# Nanobody replacements against a CHRD domain-containing protein

The target is a CHRD domain-containing protein from Streptomycetaceae.

Target sequence: MSRLALTPSVQPKTGTTAPLNLTAQLTAGALSGNTGVSFTNTGREVLYIQSGATATIASVQIGTTIEGQAVGPIALNLHSSAVDVIGPFPTDENQANGQIYVDFTTPANVTGVALVQNGGVF

Starting nanobody, numbered sequentially like the target: QVQLVETGGGLVQPGGSLRLSCTASGFPFRSFFMTWYRQAPGKQRELVAVIIYDPDETNYTDSVRGRFTISRDNTKNMVYLQMNSLKPEDTAVYYCNVFGKDSWGQGTQVTVSS

Predicted complex (target, then binder):
């Protein structure tokens, strides 16, 4: 099990910077041989996942415990030939190191990933 | 803490069968996906099979599909790998694991040779 560390692109507010090119980020590569992704979560991050012709399950690992027991993952069925949006992630889902882990049951079906951080609050 | 103990490995002839078992503890077993991995000499560890929550939700690497069956017993916290029609290329150390965790046991050796 290995995870590609993602660095977010910051979504700018209007009037300050150019818009993000999400297509360019998704086409820059998929998992690079990893089986999942990881990223620092501040509660403002949104993950985009592009899938090929066959769907996979995205498994969001839960980093907190309830009454000393580990909590099972959130299982999300991705759509084939589509881009799915996941997030934002509550910070109580963070691992002890402050990151979110998302693992795929069939990583080869993931053809692109992009991480976007909301640049502000309305 | 997660503890995983693999058993059932051994020496078997080509075409034979083995059933591997994994005893799991230290976590709410039925709420997690379970996996089998294998590592042949000089190769990287590879995923063999995944079982989600229910026996009907399984996936396999192509080289074992139709020959291997992963199953689980949520009342005993056990994961199984039934291996049929074994081939020399199935020779490896087999590990069970919790999907998405890095909690490896010692594994169990499977050797397929005449």
């Amino acid at each position: 099990m290995s995870r590609l560390a993602l660095t977010p692109s910051v979504q700018p507010k209007t009037g300050t910077t150019a818009p993000l090119n999400l297509t360019a980020q998704l086409t820059a590569g998929a998992l690079s041989g990893n089986t999942g992704v990881s990223f620092t979560n501040t509660g403002r991050e949104v993950l985009y996942i592009q899938s090929g012709a066959t769907a996979t399950i995205a498994s969001v690992q839960i980093g907190t415990t309830i009454e000393g027991q580990a909590v099972g993952p959130i299982a999300l069925n991705l759509h084939s030939s589509a881009v799915d949006v996941i997030g934002p992630f509550p910070t109580d889902e963070n691992q002890a190191n402050g990151q979110i882990y998302v693992d795929f049951t069939t990583p080869a079906n993931v053809t692109g990933v992009a991480l976007v951080q909301n640049g502000g609050v309305f | 803490q997660v503890q995983l103990v693999e058993t059932g490995g051994g020496l078997v002839q080509p075409g034979g069968s083995l059933r591997l078992s994994c005893t799991a503890s230290g976590f709410p077993f039925r709420s997690f996906f379970m996996t089998w991995y294998r590592q042949a000499p000089g190769k990287q560890r590879e995923l063999v099979a995944v079982i989600i929550y229910d026996p009907d939700e399984t996936n396999y690497t192509d080289s074992v599909r139709g020959r291997f069956t992963i199953s689980r017993d949520n009342t005993k916290n056990m994961v199984y790998l039934q291996m049929n029609s074994l081939k020399p290329e199935d020779t490896a150390v087999y590990y069970c694991n919790v999907f998405g965790k890095d909690s490896w046991g010692q594994g169990t050796q499977v050797t397929v040779s005449s």

All structures and binding outcomes here are computed predictions, not laboratory measurements.

## p.Phe99Thr and p.Gly100Phe

Q: What happens when p.Phe99Thr and p.Gly100Phe shift an aromatic ring along the binder's CDR3?

A: Predicted affinity is lower than for the starting design, which remains the running best. Binder Phe99 originally rests against target Met1, Ser59, Asp103, Phe104 and Thr105, while the Gly100 backbone hydrogen-bonds to target Arg3. The candidate cannot be placed reliably, so its contacts are unknown.

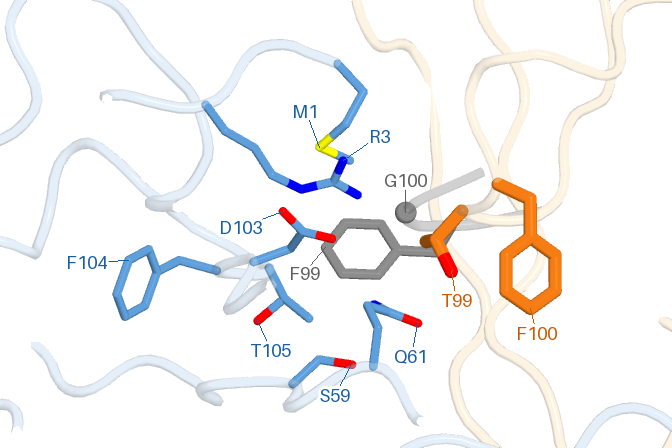
Replacements p.Phe99Thr and p.Gly100Phe are overlaid on the earlier pose near target Arg3 and Phe104, with old side chains gray, new ones orange and target residues blue. Throughout, dashed lines are the polar contacts of just the one model drawn; only those that persist from model to model count as bonds in the text.

## p.Phe99Tyr and p.Gly100Glu

Q: What if p.Phe99Tyr adds a hydroxyl to that ring and p.Gly100Glu puts an acid beside it?

A: The pair is expected to hurt and is dropped. Glutamate might seem a natural partner for target Arg3, but no dependable pose emerges to support a salt bridge.

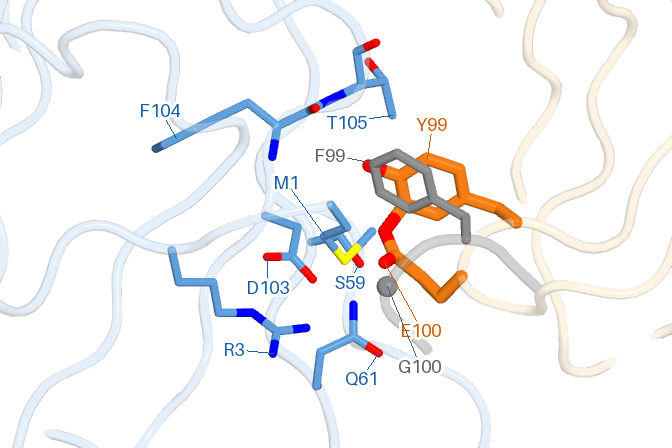
Replacements p.Phe99Tyr and p.Gly100Glu appear with target Arg3, Asp103 and Phe104.

## p.Phe32Leu

Q: How does p.Phe32Leu, a smaller hydrophobic side chain in CDR1, fare?

A: It scores below the running best. Binder Phe32 lies along the target loop of Ala70, Val71, Gly72 and Pro73. The candidate's placement is uncertain, but leucine plausibly covers this stretch less well than a flat ring.

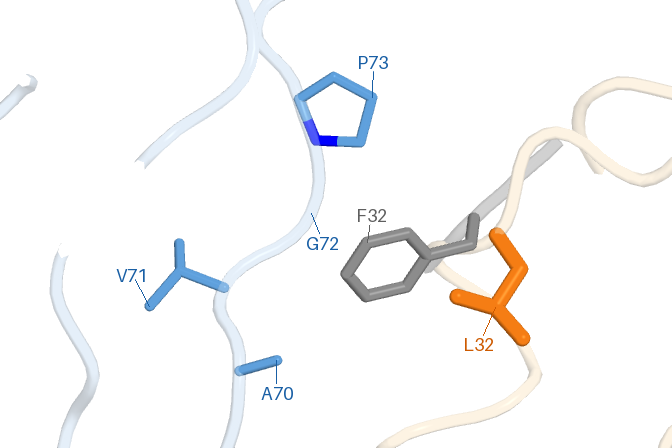
Replacement p.Phe32Leu is overlaid on the earlier pose beside target Ala70 through Pro73.

## p.Phe27Thr and p.Gly100Asn

Q: What comes of two polar replacements, p.Phe27Thr in CDR1 and p.Gly100Asn in CDR3?

A: They are predicted to impair binding and are discarded. Binder Phe27 only grazes target Gln69, whereas Gly100 bonds to target Arg3. That bond may depend on glycine's backbone freedom, though a paired change without a trustworthy pose cannot establish this.

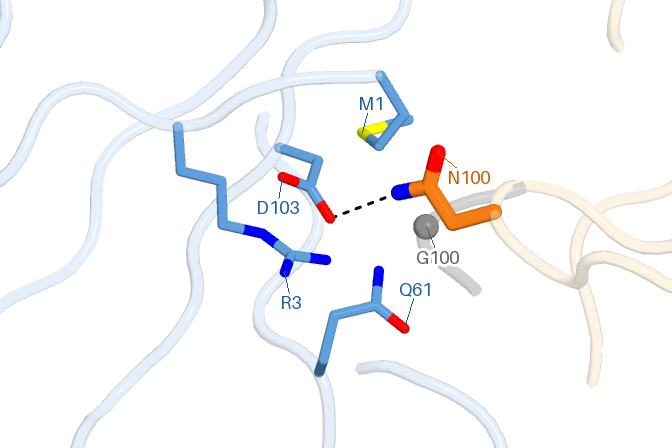
Replacement p.Gly100Asn is shown near target Met1, Arg3, Gln61 and Asp103.

## p.Phe27Tyr

Q: Does the conservative CDR1 replacement p.Phe27Tyr make a difference?

A: Yes, predicted affinity is lower, so phenylalanine stays. Its faint contact with target Gln69 does not explain the loss, and the tyrosine candidate has no reliable placement.

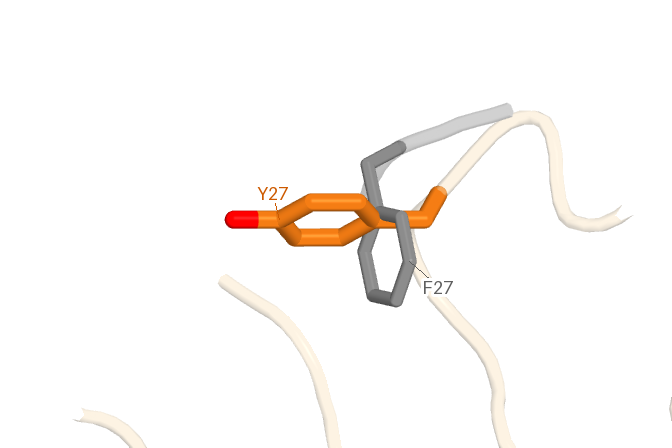
Replacement p.Phe27Tyr is shown with no target residue close enough to draw.

## p.Pro28Thr and p.Lys101Arg

Q: What follows from p.Pro28Thr in CDR1 with the charge-preserving p.Lys101Arg in CDR3?

A: This candidate scores below the running best. Binder Pro28 sits against target Ala70, and Lys101 skims target Gln61 and Ile62. Losing proline might loosen CDR1, but the new contacts are unresolved and either replacement could be responsible.

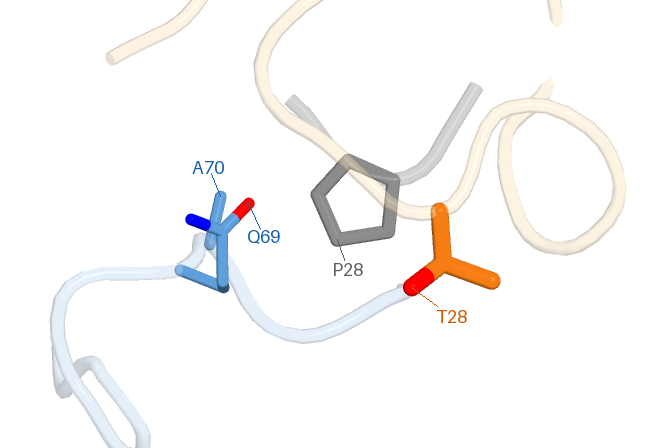
Replacement p.Pro28Thr appears beside target Gln69 and Ala70.

## p.Phe32Tyr and p.Gly100Leu

Q: How does the binder respond to a hydroxyl from p.Phe32Tyr and extra bulk from p.Gly100Leu?

A: Together they are expected to hurt, and neither is kept. They alter the ring against target Ala70 through Pro73 and the glycine bonded to target Arg3. Without a credible pose, the fate of those contacts is unknown.

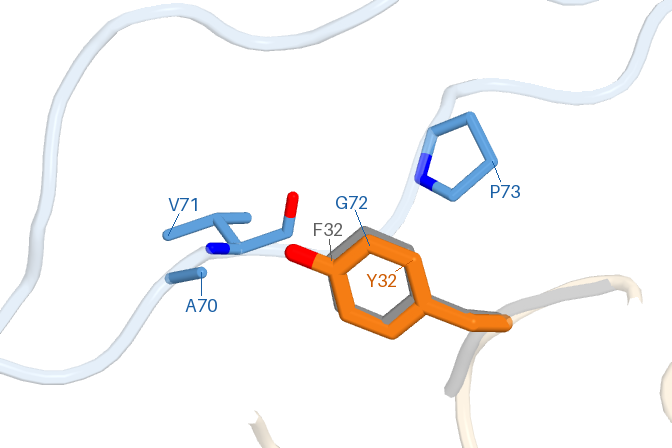
Replacement p.Phe32Tyr is laid onto the earlier pose beside target Ala70 through Pro73.

## p.Phe99Met

Q: What does p.Phe99Met do by exchanging the CDR3 ring for a flexible chain?

A: Predicted affinity is about the same, so the running best keeps Phe99. Methionine retains target Asp103, Phe104 and Thr105 but loses Met1 and Ser59. New packing may compensate: binder Phe33 meets target Ser59, Val50 meets target Thr105, and Asn59 meets target Thr106. An aromatic ring appears dispensable here.

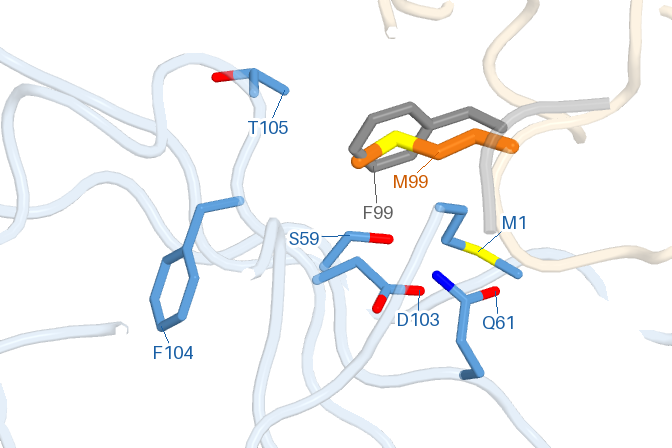
Replacement p.Phe99Met is shown with target Met1, Ser59 and Asp103 through Thr105.

## p.Phe33Thr

Q: What about exchanging a CDR1 ring through p.Phe33Thr?

A: This is predicted to impair binding, and Phe33 stays. Its ring spans target Ile57 and Thr105. Threonine is probably too short to cover their nonpolar surfaces, although no firm pose confirms it.

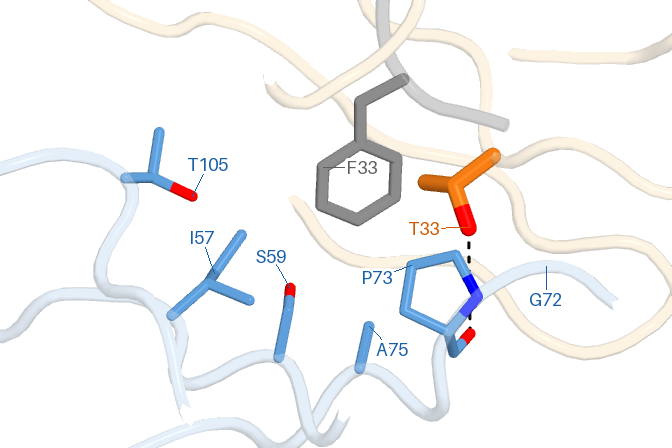
Replacement p.Phe33Thr appears among target Ile57, Ser59, Ala75 and Thr105.

## p.Asn59His

Q: What is the effect of p.Asn59His, which turns a CDR2 amide into an imidazole ring?

A: Predicted affinity is higher, making this the running best. Asparagine hydrogen-bonds only to target Thr106. Histidine keeps that partner, adds bonds to target Thr105 and the Ala55 backbone, and nestles against Ala55, Thr56 and Thr105. Binder Val50 also gains contact with target Thr105. A polar ring seems to suit this threonine-rich patch, which offers both hydroxyls for bonding and methyl groups for packing.

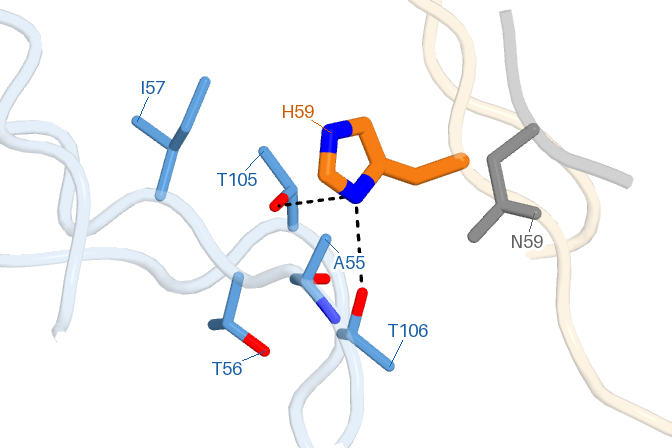
Replacement p.Asn59His is shown with target Ala55, Thr56, Thr105 and Thr106.

## p.Ile52Val and p.Phe99Leu

Q: How do two smaller side chains, p.Ile52Val in CDR2 and p.Phe99Leu in CDR3, compare?

A: The candidate scores above the running best and replaces it. Binder residue 52 goes from packing against target Ile57 to brushing it, and Leu99 retains only target Asp103. Binder Phe33 gains target Ser59, but the mostly reduced contacts do not readily explain the improvement.

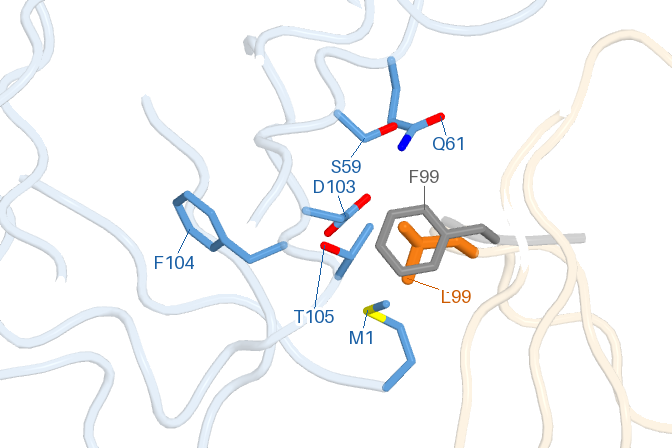
Replacement p.Phe99Leu appears near target Ser59, Gln61 and Asp103.

## p.Ser31Tyr and p.Leu99Ile

Q: What happens when p.Ser31Tyr enlarges a CDR1 side chain and p.Leu99Ile moves a branch toward the backbone?

A: Predicted affinity is far lower, and both are dropped. Binder Ser31 lightly touches target Gly72 and Pro73, while Leu99 leans on target Asp103. Crowding at either site is conceivable, but the candidate cannot be positioned with confidence.

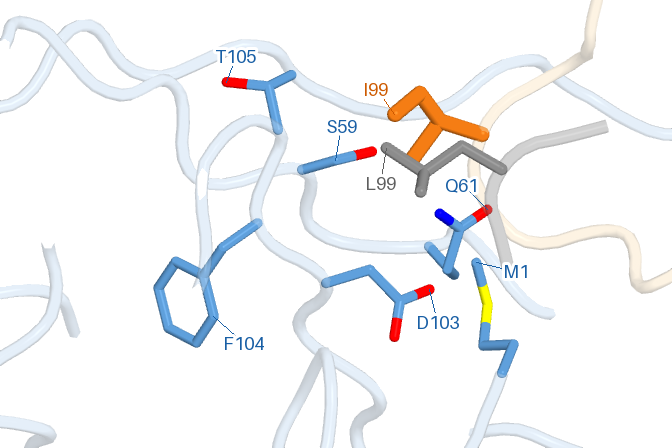
Replacement p.Leu99Ile is shown near target Gln61, Asp103 and Phe104.

## p.Val52Ile and p.Tyr53Arg

Q: In CDR2, what results from the reversion p.Val52Ile combined with p.Tyr53Arg?

A: The pair is expected to help and is carried forward. Binder Ile52 regains its packing against target Ile57, and Arg53 hydrogen-bonds to the target Pro73 backbone, as tyrosine does. Binder Phe33 also reaches target Pro73, and binder Glu57 meets target Ile57. Fuller packing may account for the gain, but neither replacement can be credited alone.

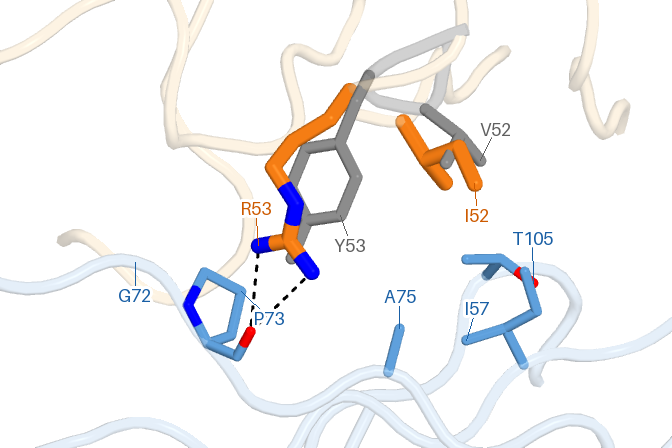
Replacements p.Tyr53Arg and p.Val52Ile appear with target Ile57, Pro73 and Ala75.

## p.Ile52Thr and p.Leu99Met

Q: Where do the more polar p.Ile52Thr and the unbranched p.Leu99Met leave the design?

A: It scores above the running best and takes its place. Binder Leu99, by now, contacts target Asp103 and bonds through its backbone to target Gln61. Met99 lacks that bond but reaches target Ser59, Asp103, Phe104 and Thr105. Binder Thr52 only grazes target Ile57, while Phe33 loses target Pro73 and Glu57 loses target Ile57. Methionine's reach may outweigh these losses, though its contribution is not isolated.

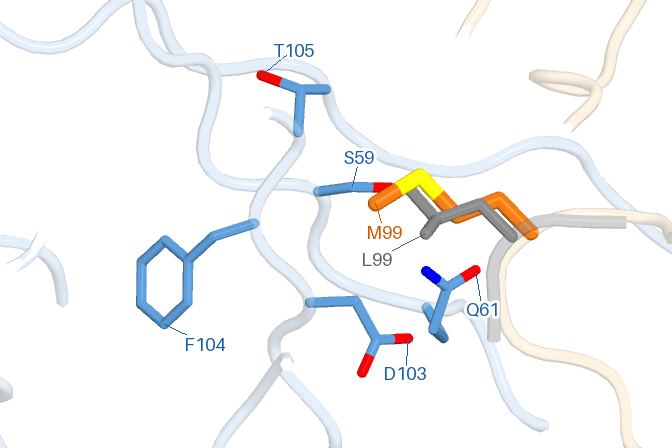
Replacement p.Leu99Met is shown with target Ser59, Gln61 and Asp103 through Thr105.

## p.Pro28Ile and p.His59Leu

Q: What do two aliphatic replacements, p.Pro28Ile in CDR1 and p.His59Leu in CDR2, bring?

A: They are predicted to impair binding severely and are discarded. Binder Leu59 still touches target Ala55 and Thr105 but loses histidine's hydrogen bonds and its packing with target Thr56 and Ile57. Binder Pro28 now merely skims target Gln69 and Ala70, and isoleucine skims only Gln69. Binder Phe33 and Met99 both lose target Ser59. The missing hydrogen bonds are a likely cause, though not a proven one.

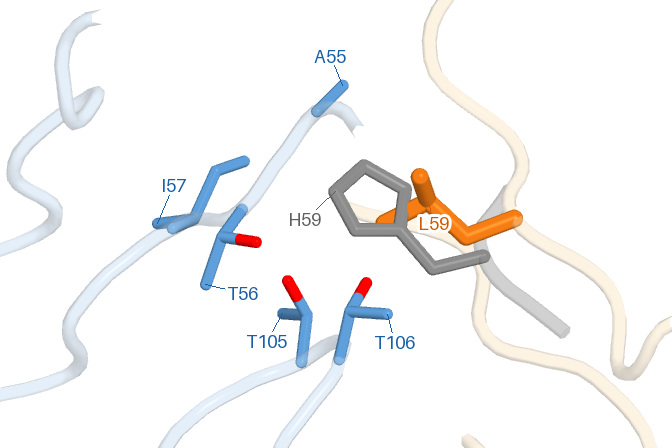
Replacement p.His59Leu appears beside target Ala55, Thr56, Thr105 and Thr106.

## p.Thr52Ser

Q: What does removing a methyl group from CDR2 with p.Thr52Ser do?

A: Predicted affinity is far lower, so Thr52 stays. Its light contact with target Ile57 does not explain so large a drop, and the serine candidate's pose is uncertain. Isoleucine, valine and threonine all branch at the beta carbon, unlike serine, so branching may support the loop's shape.

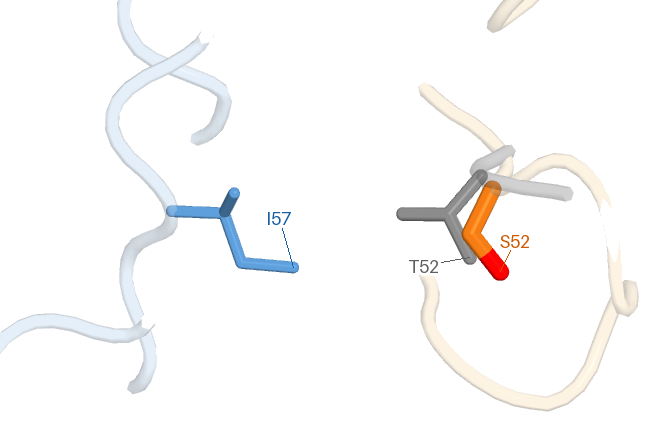
Replacement p.Thr52Ser is overlaid on the earlier pose beside target Ile57.

## The design with p.Ile52Thr, p.Tyr53Arg, p.Asn59His and p.Phe99Met

The overall best carries these four replacements, with a confidently modelled interface and far higher predicted affinity than the start.

Final sequence: QVQLVETGGGLVQPGGSLRLSCTASGFPFRSFFMTWYRQAPGKQRELVAVITRDPDETHYTDSVRGRFTISRDNTKNMVYLQMNSLKPEDTAVYYCNVMGKDSWGQGTQVTVSS

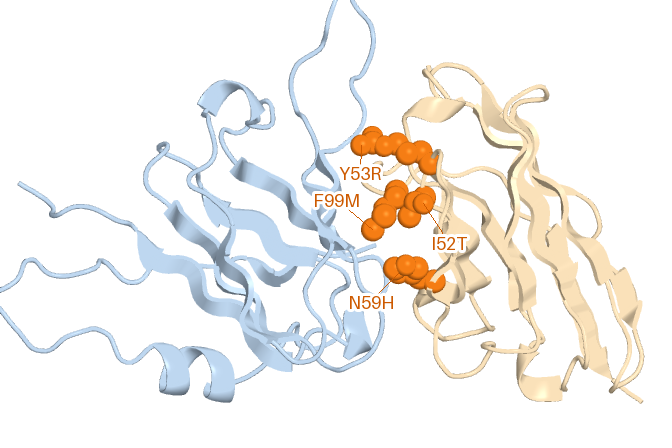
The whole final complex shows the target in pale blue, the binder in pale orange and the side chains that differ from the start as orange spheres.

## What this target wants from a binder

The predictions most clearly favor histidine at binder position 59, where it both packs and hydrogen-bonds around target Ala55, Thr105 and Thr106. They also favor phenylalanine at 32, along target Ala70 through Pro73, and at 33, over target Ile57, Ser59, Ala75 and Thr105.

Binder position 99 suits a hydrophobic side chain near target Asp103, with methionine and phenylalanine about equal when compared directly. Position 52 appears to need beta branching. Binder Arg53 bonds to the target Pro73 backbone, and the Gly100 backbone to target Arg3. Binder Val50 covers target Thr105, while in the framework Tyr37 meets target Met1 and Leu47 meets target Thr35 and Pro107.

The predictions disfavor serine at binder position 52, tyrosine at 27, leucine at 32 and threonine at 33. On evidence from paired replacements only, they also caution against leucine at 59, tyrosine at 31 or 32, threonine, tyrosine or isoleucine at 99, and giving up Pro28 or Gly100.